Antibody Fv designs against the Fe-S cluster assembly protein HesB

The starting antibody covered a helix near the N-terminus of HesB and a neighbouring stretch of strand and loop. The light chain lay over the beginning of the helix and the strand, while the heavy chain held the helix's far end. All structures were modelled, so every effect on binding is a prediction and not a measurement.

Target sequence: MLTLTENASTIVKTLVDQTEVGDDAGLRFSQEDPSAGALTVTTAEQPVPGDAVVESDGAKVFLDETAAVALGDQVLDANVDQSGAVQFSIIPSAAPTA

Starting design: VH: QVQLQQSGAELVKPGASVKLSCKASGYTGPTKLLYWVKQRPGQGLEWIGEINVETDKTNFNEKFKSKATLTVDKSSSTAYMQLSSLTSEDSAVYYCTRGAFLLYWGQGTLVTVSA VL: DIQMTQSPASLSVSVGETVTITCRASENIKRHLAWYQQKQGKSPQLLVYAASSLMDGVPSRFSGSGSGTQYSLKINSLQSEDFGSYYCQHLYSRPLTFGGGTKLEIK

The predicted pose of the binder on its target:
């Protein structure tokens, strides 16, 4: 299951709070074209039926089936670049344990 | 390039109303909220409230709920704040801001309330 | 409402000194905290987001730290362009209140 860095949790919660209302809102990752290799990121008022849901310090992330497989047990990080865009990055799990 | 262009300075009499504007250009980020902030001369920053530029939903600091009205004209990408029943306490610079962690700020609009 | 207590309210310091500005929140804000710099006659500019992340282009002599209710902005080896006012703000819940500000003046 995907995990979030402390920074990513803060940024996701801030983004969602600035675009959606309600306790169910989150950031949704999806991959409409698995061959493209790129994930689509949107804000969502609630998960789509069948989404995997990840919660971290009040931040909610929804993953469609393809995104859940693609991200696996990796770690989501985030930052704000100089243009003001939020950038998401995936880092390998440092020490995964069974 | 994101720009928040605010309307020019206002000199108004007590009891009147004023409508300030904030025209946004170049913003392509995911956040939908535009915020308003008050700064009295030589003083700190106060969060007034926010408007969702897509849904028109607002939230206010309770202190300003009866003072400020927030609207947006989507066709011109312009947000407005109307301040009513002006008193000398309303003399301040008013900023509009947008972006995650209030990244983008307008240049501010000075409102002076004078008899 | 979450109150932000910022200290000191003002400092008179020389170029080259190290300055620490603090903000205390009345409740745990879980690192939902930003720091802004405002030079005289200008709009505030974001320096630090998420308590410790520097915006690109902010000199590395600035650093943010803290968690829970206690947060700090540190400026190492102060430069002449660093004079102005500094504000913290929490973004944890509405209203998104600011600290009272710190005026940093040249000695």
């Amino acid at each position: 299951m995907l995990t979030l860095t402390e920074n990513a949790s803060t940024i996701v919660k801030t983004l969602v709070d600035q675009t959606e209302v309600g306790d169910d809102a989150g950031l949704r990752f999806s991959q409409e074209d698995p061959s493209a290799g790129a994930l689509t990121v949107t804000t969502a008022e609630q998960p789509v039926p069948g989404d995997a849901v990840v919660e971290s310090d009040g931040a909610k992330v929804f993953l469609d089936e393809t995104a859940a497989v693609a991200l696996g047990d990796q770690v989501l990080d985030a930052n704000v670049d100089q243009s003001g865009a939020v950038q998401f990055s995936i880092i390998p799990s440092a020490a995964p344990t069974a | 390039q994101v720009q928040l262009q605010q309307s020019g300075a206002e000199l108004v009499k007590p009891g009147a109303s004023v409508k300030l504007s904030c025209k946004a250009s170049g913003y392509t980020g995911p956040t939908k909220l535009l915020y308003w902030v008050k700064q009295r001369p030589g003083q700190g920053l106060e969060w007034i409230g926010e408007i969702n530029v897509e849904t028109d939903k607002t939230n206010f600091n309770e202190k300003f709920k009866s003072k400020a009205t927030l609207t947006v004209d989507k066709s011109s990408s312009t947000a407005y704040m109307q301040l009513s029943s002006l008193t000398s306490e309303d003399s301040a610079v008013y900023y509009c801001t947008r972006g995650a962690f209030l990244l983008y700020w307008g240049q501010g609009t000075l409102v002076t309330v004078s008899a | 409402d979450i109150q932000m207590t910022q200290s000191p309210a003002s400092l008179s310091v020389s170029v080259g000194e190290t300055v620490t500005i603090t903000c205390r929140a009345s409740e745990n804000i879980k690192r939902h905290l930003a720091w802004y710099q405002q030079k005289q006659g200008k709009s505030p500019q974001l320096l630090v987001y998420a308590a410790s992340s520097l915006m690109d282009g902010v000199p590395s002599r600035f650093s943010g730290s803290g968690s829970g209710t206690q947060y700090s902005l540190k400026i190492n080896s102060l430069q002449s362009e660093d004079f102005g006012s500094y504000y913290c703000q929490h973004l944890y819940s509405r209203p998104l209140t600011f600290g009272g500000g710190t005026k940093l003046e040249i000695k």

Numbering runs sequentially along each chain, without an antibody numbering scheme. Binder residues are marked heavy-chain or light-chain, and the partners they contact belong to HesB. The starting design served as the first lead.

Mutant 1. Heavy-chain L33→Y was paired with light-chain S53→H. The leucine had packed against Q18 and shared a backbone hydrogen bond with it, and the serine had hydrogen-bonded to N7. The pair was predicted to be strongly deleterious. No reliable pose emerged; either ring may have been too bulky for its site.

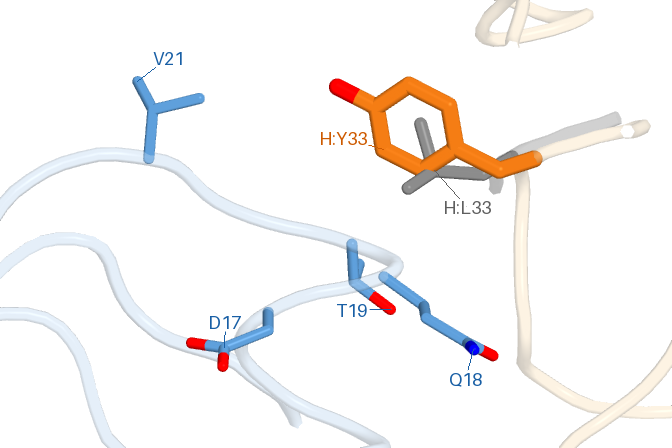
Heavy-chain L33→Y near D17, Q18 and T19, with the old side chain gray, the new one orange and target residues blue. These views use one predicted model apiece and draw its polar contacts as dashes; a bond that most other predictions lack is treated as absent in the text.

Mutant 2. Lysines went in through heavy-chain A100→K and light-chain S53→K. The alanine had only grazed Q18, while the serine had bonded to N7. The modelled interaction got much weaker, and the antibody could not be placed with confidence. Burying a charge may have been costly, but neither lysine was tested alone.

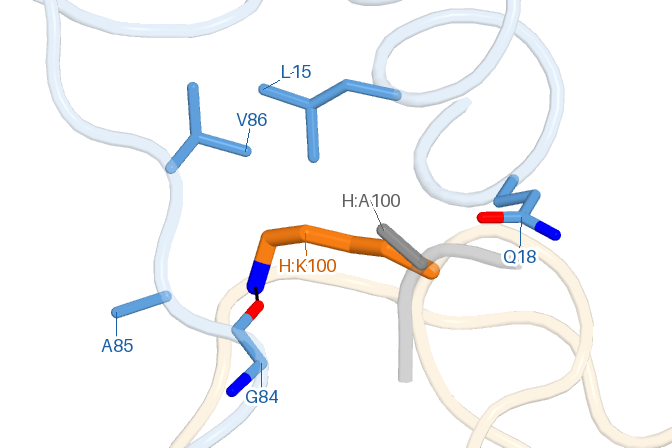
Heavy-chain A100→K near L15, Q18 and V86.

Mutant 3. This combined heavy-chain T31→L and G99→Q with light-chain K30→A. The threonine had rested on Q18 and T19, the glycine had brushed Q18, and the lysine had scarcely reached T10. The prediction was strongly deleterious. Without a dependable pose the cause stayed open, although a glycine's site often lacks room for a side chain.

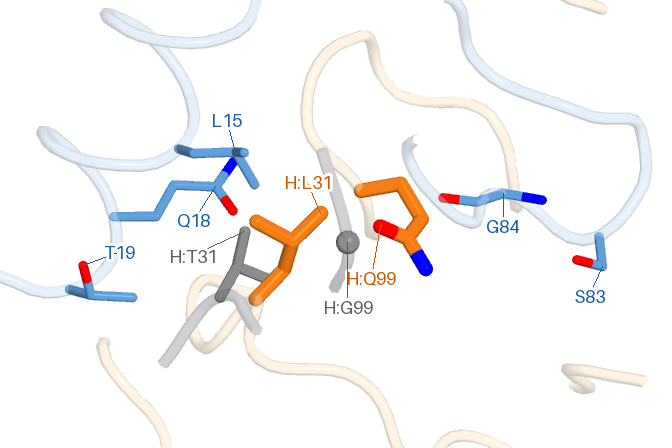
Heavy-chain T31→L and G99→Q near L15, Q18 and T19.

Mutant 4. Heavy-chain A100→L replaced the alanine that grazed Q18, and light-chain D56→H replaced an aspartate that lay against Q82 and bonded to it through the backbone. The modelled interaction got much stronger, making this the current lead. The leucine packed on T14 and L15, and the histidine hydrogen-bonded to Q82. Heavy-chain L33 and N52 gained contact with E20, though heavy-chain E50 came close to that like charge and heavy-chain Y104 lost its bond to G84. Covering nonpolar helix surface plausibly helped, but the replacements shared the credit.

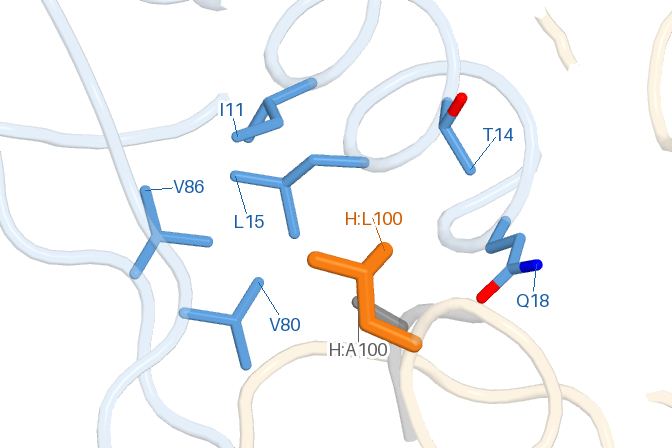
Heavy-chain A100→L near T14, L15, V80 and V86.

Mutant 5. Light-chain H32→F altered a histidine that packed on T10 and K13 and hydrogen-bonded to T14. It was predicted to be deleterious. Phenylalanine kept the packing but could not make the bond, and heavy-chain N52 also lost its bond to E20. The histidine's polar ring probably mattered beyond its shape.

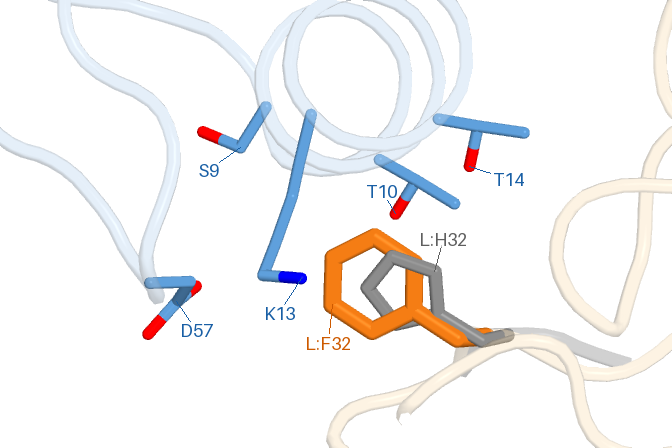
Light-chain H32→F near T10, K13 and T14.

Mutant 6. Light-chain A50→P and S53→R changed the alanine resting on T10 and the serine bonded to N7. A much weaker modelled interaction followed, with no trustworthy pose. Proline may have distorted CDR-L2, or arginine may have fitted poorly beside the helix.

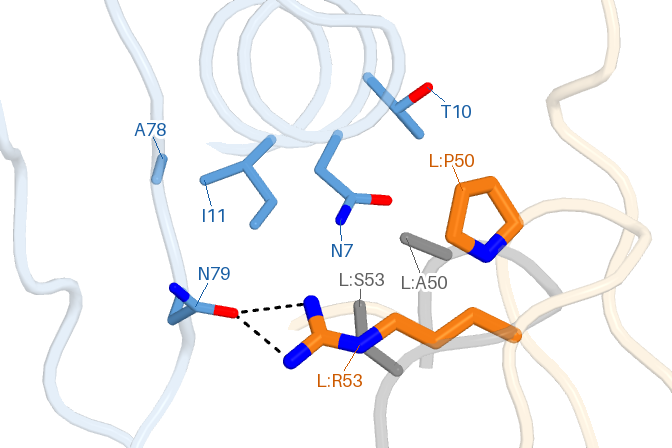
Light-chain S53→R and A50→P near N7, T10 and I11.

Mutant 7. Heavy-chain G99→A and L103→I changed CDR-H3 residues in marginal contact with Q18 and G84, respectively. The modelled interaction got weaker. Alanine still only brushed Q18, isoleucine packed on G84, and light-chain Y92 engaged K13. However, light-chain M55 left V80, and heavy-chain N59 lost a bond to E20. These scattered changes suggested a shift in the fit, without identifying which replacement caused it.

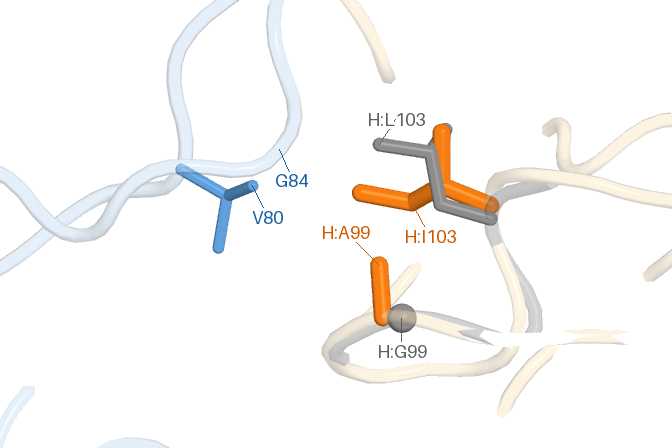
Heavy-chain L103→I and G99→A, with V80 and G84.

Mutant 8. Light-chain R31→Y replaced the arginine that formed a salt bridge with E6. The change was predicted to be neutral, and the current lead stayed. Tyrosine hydrogen-bonded to E6 and packed against it, apparently making up for the lost charge pairing.

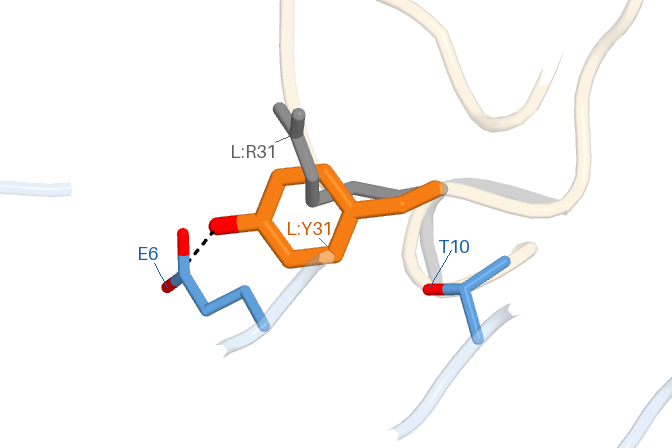
Light-chain R31→Y near E6 and T10.

Mutant 9. Heavy-chain L100→E and Y104→E came with light-chain S53→Y. The leucine had packed on T14 and L15, the tyrosine had bonded to the S83 backbone, and the serine to N7. Together they were predicted to be strongly deleterious, and no convincing pose was found. A carboxylate against nonpolar helix surface was a likely liability, though the other replacements could have contributed.

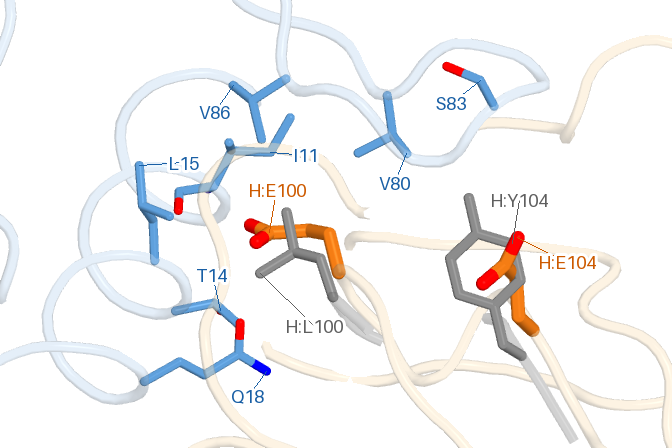
Heavy-chain L100→E and Y104→E near T14, L15 and S83.

Mutant 10. Heavy-chain E54→Y, at a position with no stable target contact, accompanied heavy-chain L100→A and light-chain H56→D. These restored the starting residues in place of the leucine on T14 and L15 and the histidine bonded to Q82. The modelled interaction got much weaker. The helix packing and several E20 contacts disappeared, while the aspartate resumed its backbone bond to Q82. As the tyrosine made no lasting contact, the reversions were the likelier cause.

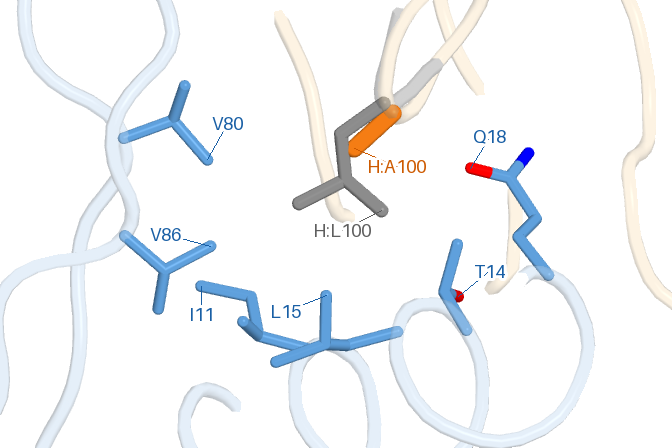
Heavy-chain L100→A near T14, L15 and Q18.

Mutant 11. Heavy-chain T31→I and L33→N changed CDR-H1, where the threonine packed on Q18 and the leucine on Q18 and E20. The pair was predicted to be beneficial and became the current lead. Isoleucine reached L15 as well as Q18, and asparagine bonded to the backbones of D17 and Q18. Heavy-chain P30 and N52 bonded to the T19 backbone. Hydrogen bonds to E20 were lost, but so was its closeness to heavy-chain E50. Helix ends expose backbone carbonyls, which may have suited the small amide, although isoleucine's packing could equally have helped.

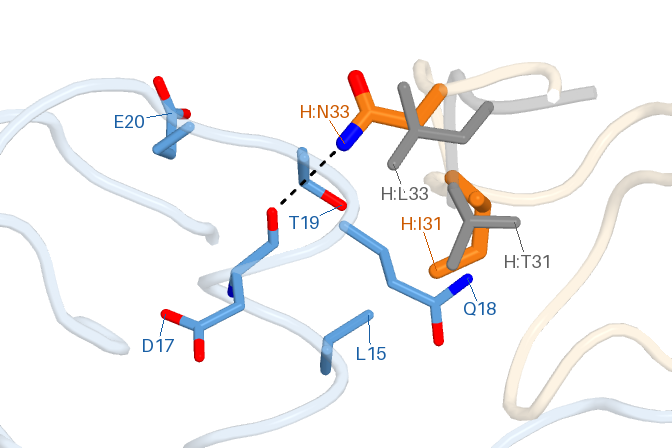
Heavy-chain L33→N and T31→I near L15, D17, Q18 and T19.

Mutant 12. Heavy-chain K32→R replaced a lysine that lay against T19 and shared a backbone hydrogen bond with Q18. The modelled interaction got stronger, and the arginine was carried forward. It kept those contacts and added a salt bridge to E20, probably because its longer side chain could reach the carboxylate.

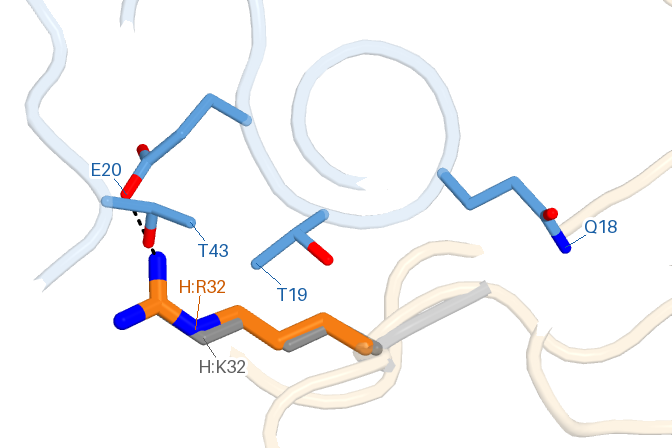
Heavy-chain K32→R near Q18, T19 and E20.

Mutant 13. Heavy-chain E54→R and L100→I were combined with light-chain S53→M. The glutamate had no steady partner, the leucine packed on T14 and L15, and the serine bonded to N7. The set was predicted to be beneficial and became the current lead. Isoleucine extended the packing to V80 and V86, methionine lay against N7, and arginine found no regular partner. Light-chain Y92 stopped packing on K13. Bridging helix and strand was a plausible source of the gain, though no replacement was isolated.

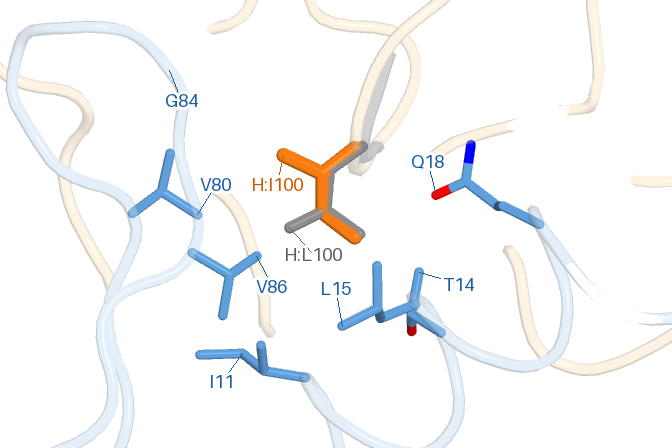
Heavy-chain L100→I near T14, L15, V80 and V86.

Mutant 14. Heavy-chain K57→I altered a lysine resting on V21. The modelled interaction was essentially unchanged, so lysine stayed. Isoleucine also packed on V21, suggesting that either hydrocarbon chain could serve.

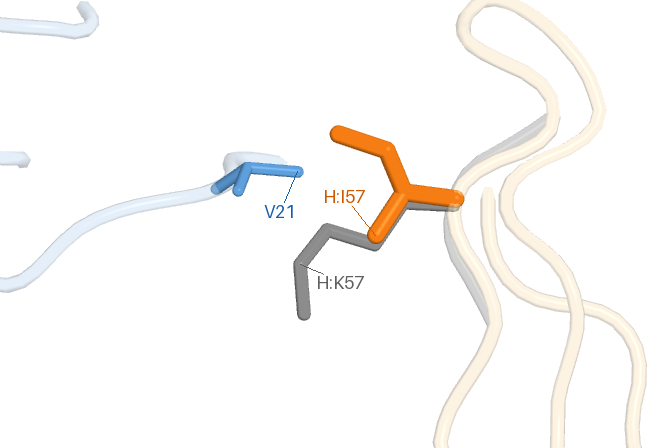
Heavy-chain K57→I beside V21.

Mutant 15. Heavy-chain L103→F enlarged the residue that packed on G84. This was predicted to be neutral and was not kept. The ring also covered S83, while light-chain Y92 lost its backbone bond to K13, so gain and loss may have cancelled.

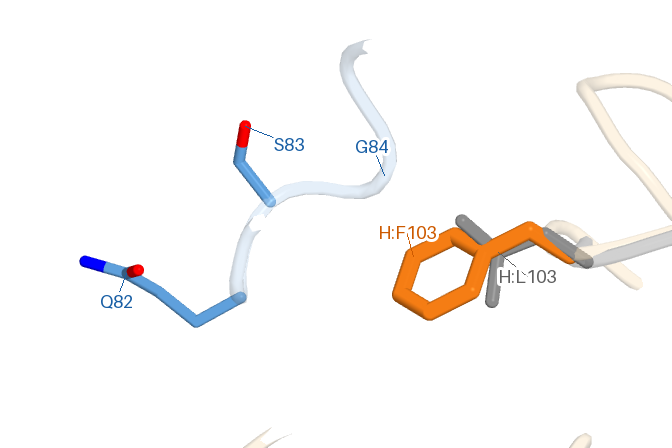
Heavy-chain L103→F near Q82, S83 and G84.

Mutant 16. Heavy-chain I100→Q and light-chain H56→T replaced the isoleucine touching T14, L15, V80 and V86 and the histidine resting on Q82. The modelled interaction got weaker. Glutamine bonded to the I11 backbone but kept only the L15 packing, and heavy-chain F101 lost I11. Threonine still packed on Q82, so the lost nonpolar contact was the likelier explanation.

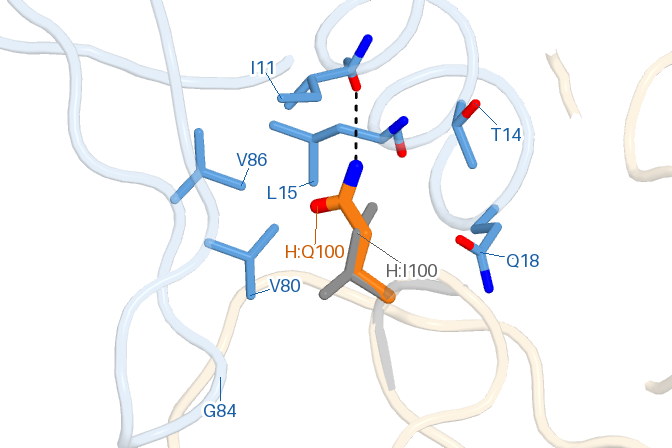
Heavy-chain I100→Q near I11, T14, L15, V80 and V86.

Mutant 13 was the best design overall, with a confidently modelled interface and a predicted interaction much stronger than at the start. It carried heavy-chain T31→I, K32→R, L33→N, E54→R and A100→I, and light-chain S53→M and D56→H.

Final design: VH: QVQLQQSGAELVKPGASVKLSCKASGYTGPIRNLYWVKQRPGQGLEWIGEINVRTDKTNFNEKFKSKATLTVDKSSSTAYMQLSSLTSEDSAVYYCTRGIFLLYWGQGTLVTVSA VL: DIQMTQSPASLSVSVGETVTITCRASENIKRHLAWYQQKQGKSPQLLVYAASMLMHGVPSRFSGSGSGTQYSLKINSLQSEDFGSYYCQHLYSRPLTFGGGTKLEIK

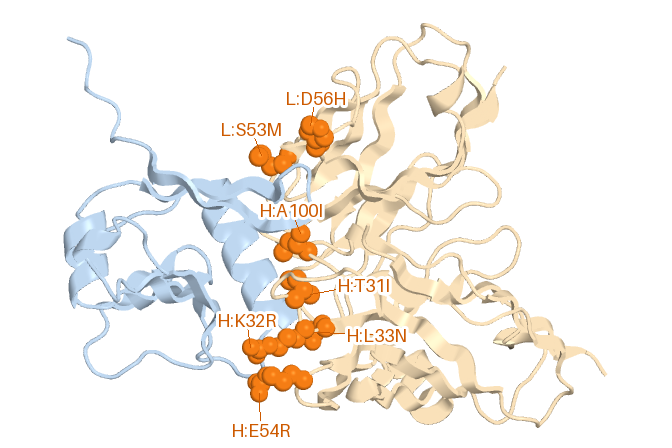
The final complex, with HesB pale blue, the binder pale orange and side chains that differ from the start as orange spheres.

The predictions favored a branched, nonpolar side chain at heavy-chain position 100, between T14 and L15 on the helix and V80 and V86 on the strands, with heavy-chain F101 covering I11 and T14. At the helix end they favored heavy-chain I31 against L15, a small hydrogen-bonding residue at heavy-chain 33, and arginine at heavy-chain 32 to pair with E20. Q18 anchored this region through bonds to CDR-H1 and CDR-H3. Light-chain H32 was best left able to bond to T14, and light-chain Y49 and H56 held V80 and Q82. Light-chain 31 and heavy-chain 57 and 103 each tolerated an alternative.

The predictions argued against alanine or polar and charged residues at heavy-chain 100. They also disfavored replacing heavy-chain G99, tyrosine at heavy-chain 33, proline at light-chain 50, and rings or positive charges at light-chain 53, where serine and methionine were both accommodated. These warnings were tentative, since each came from mutants with several replacements.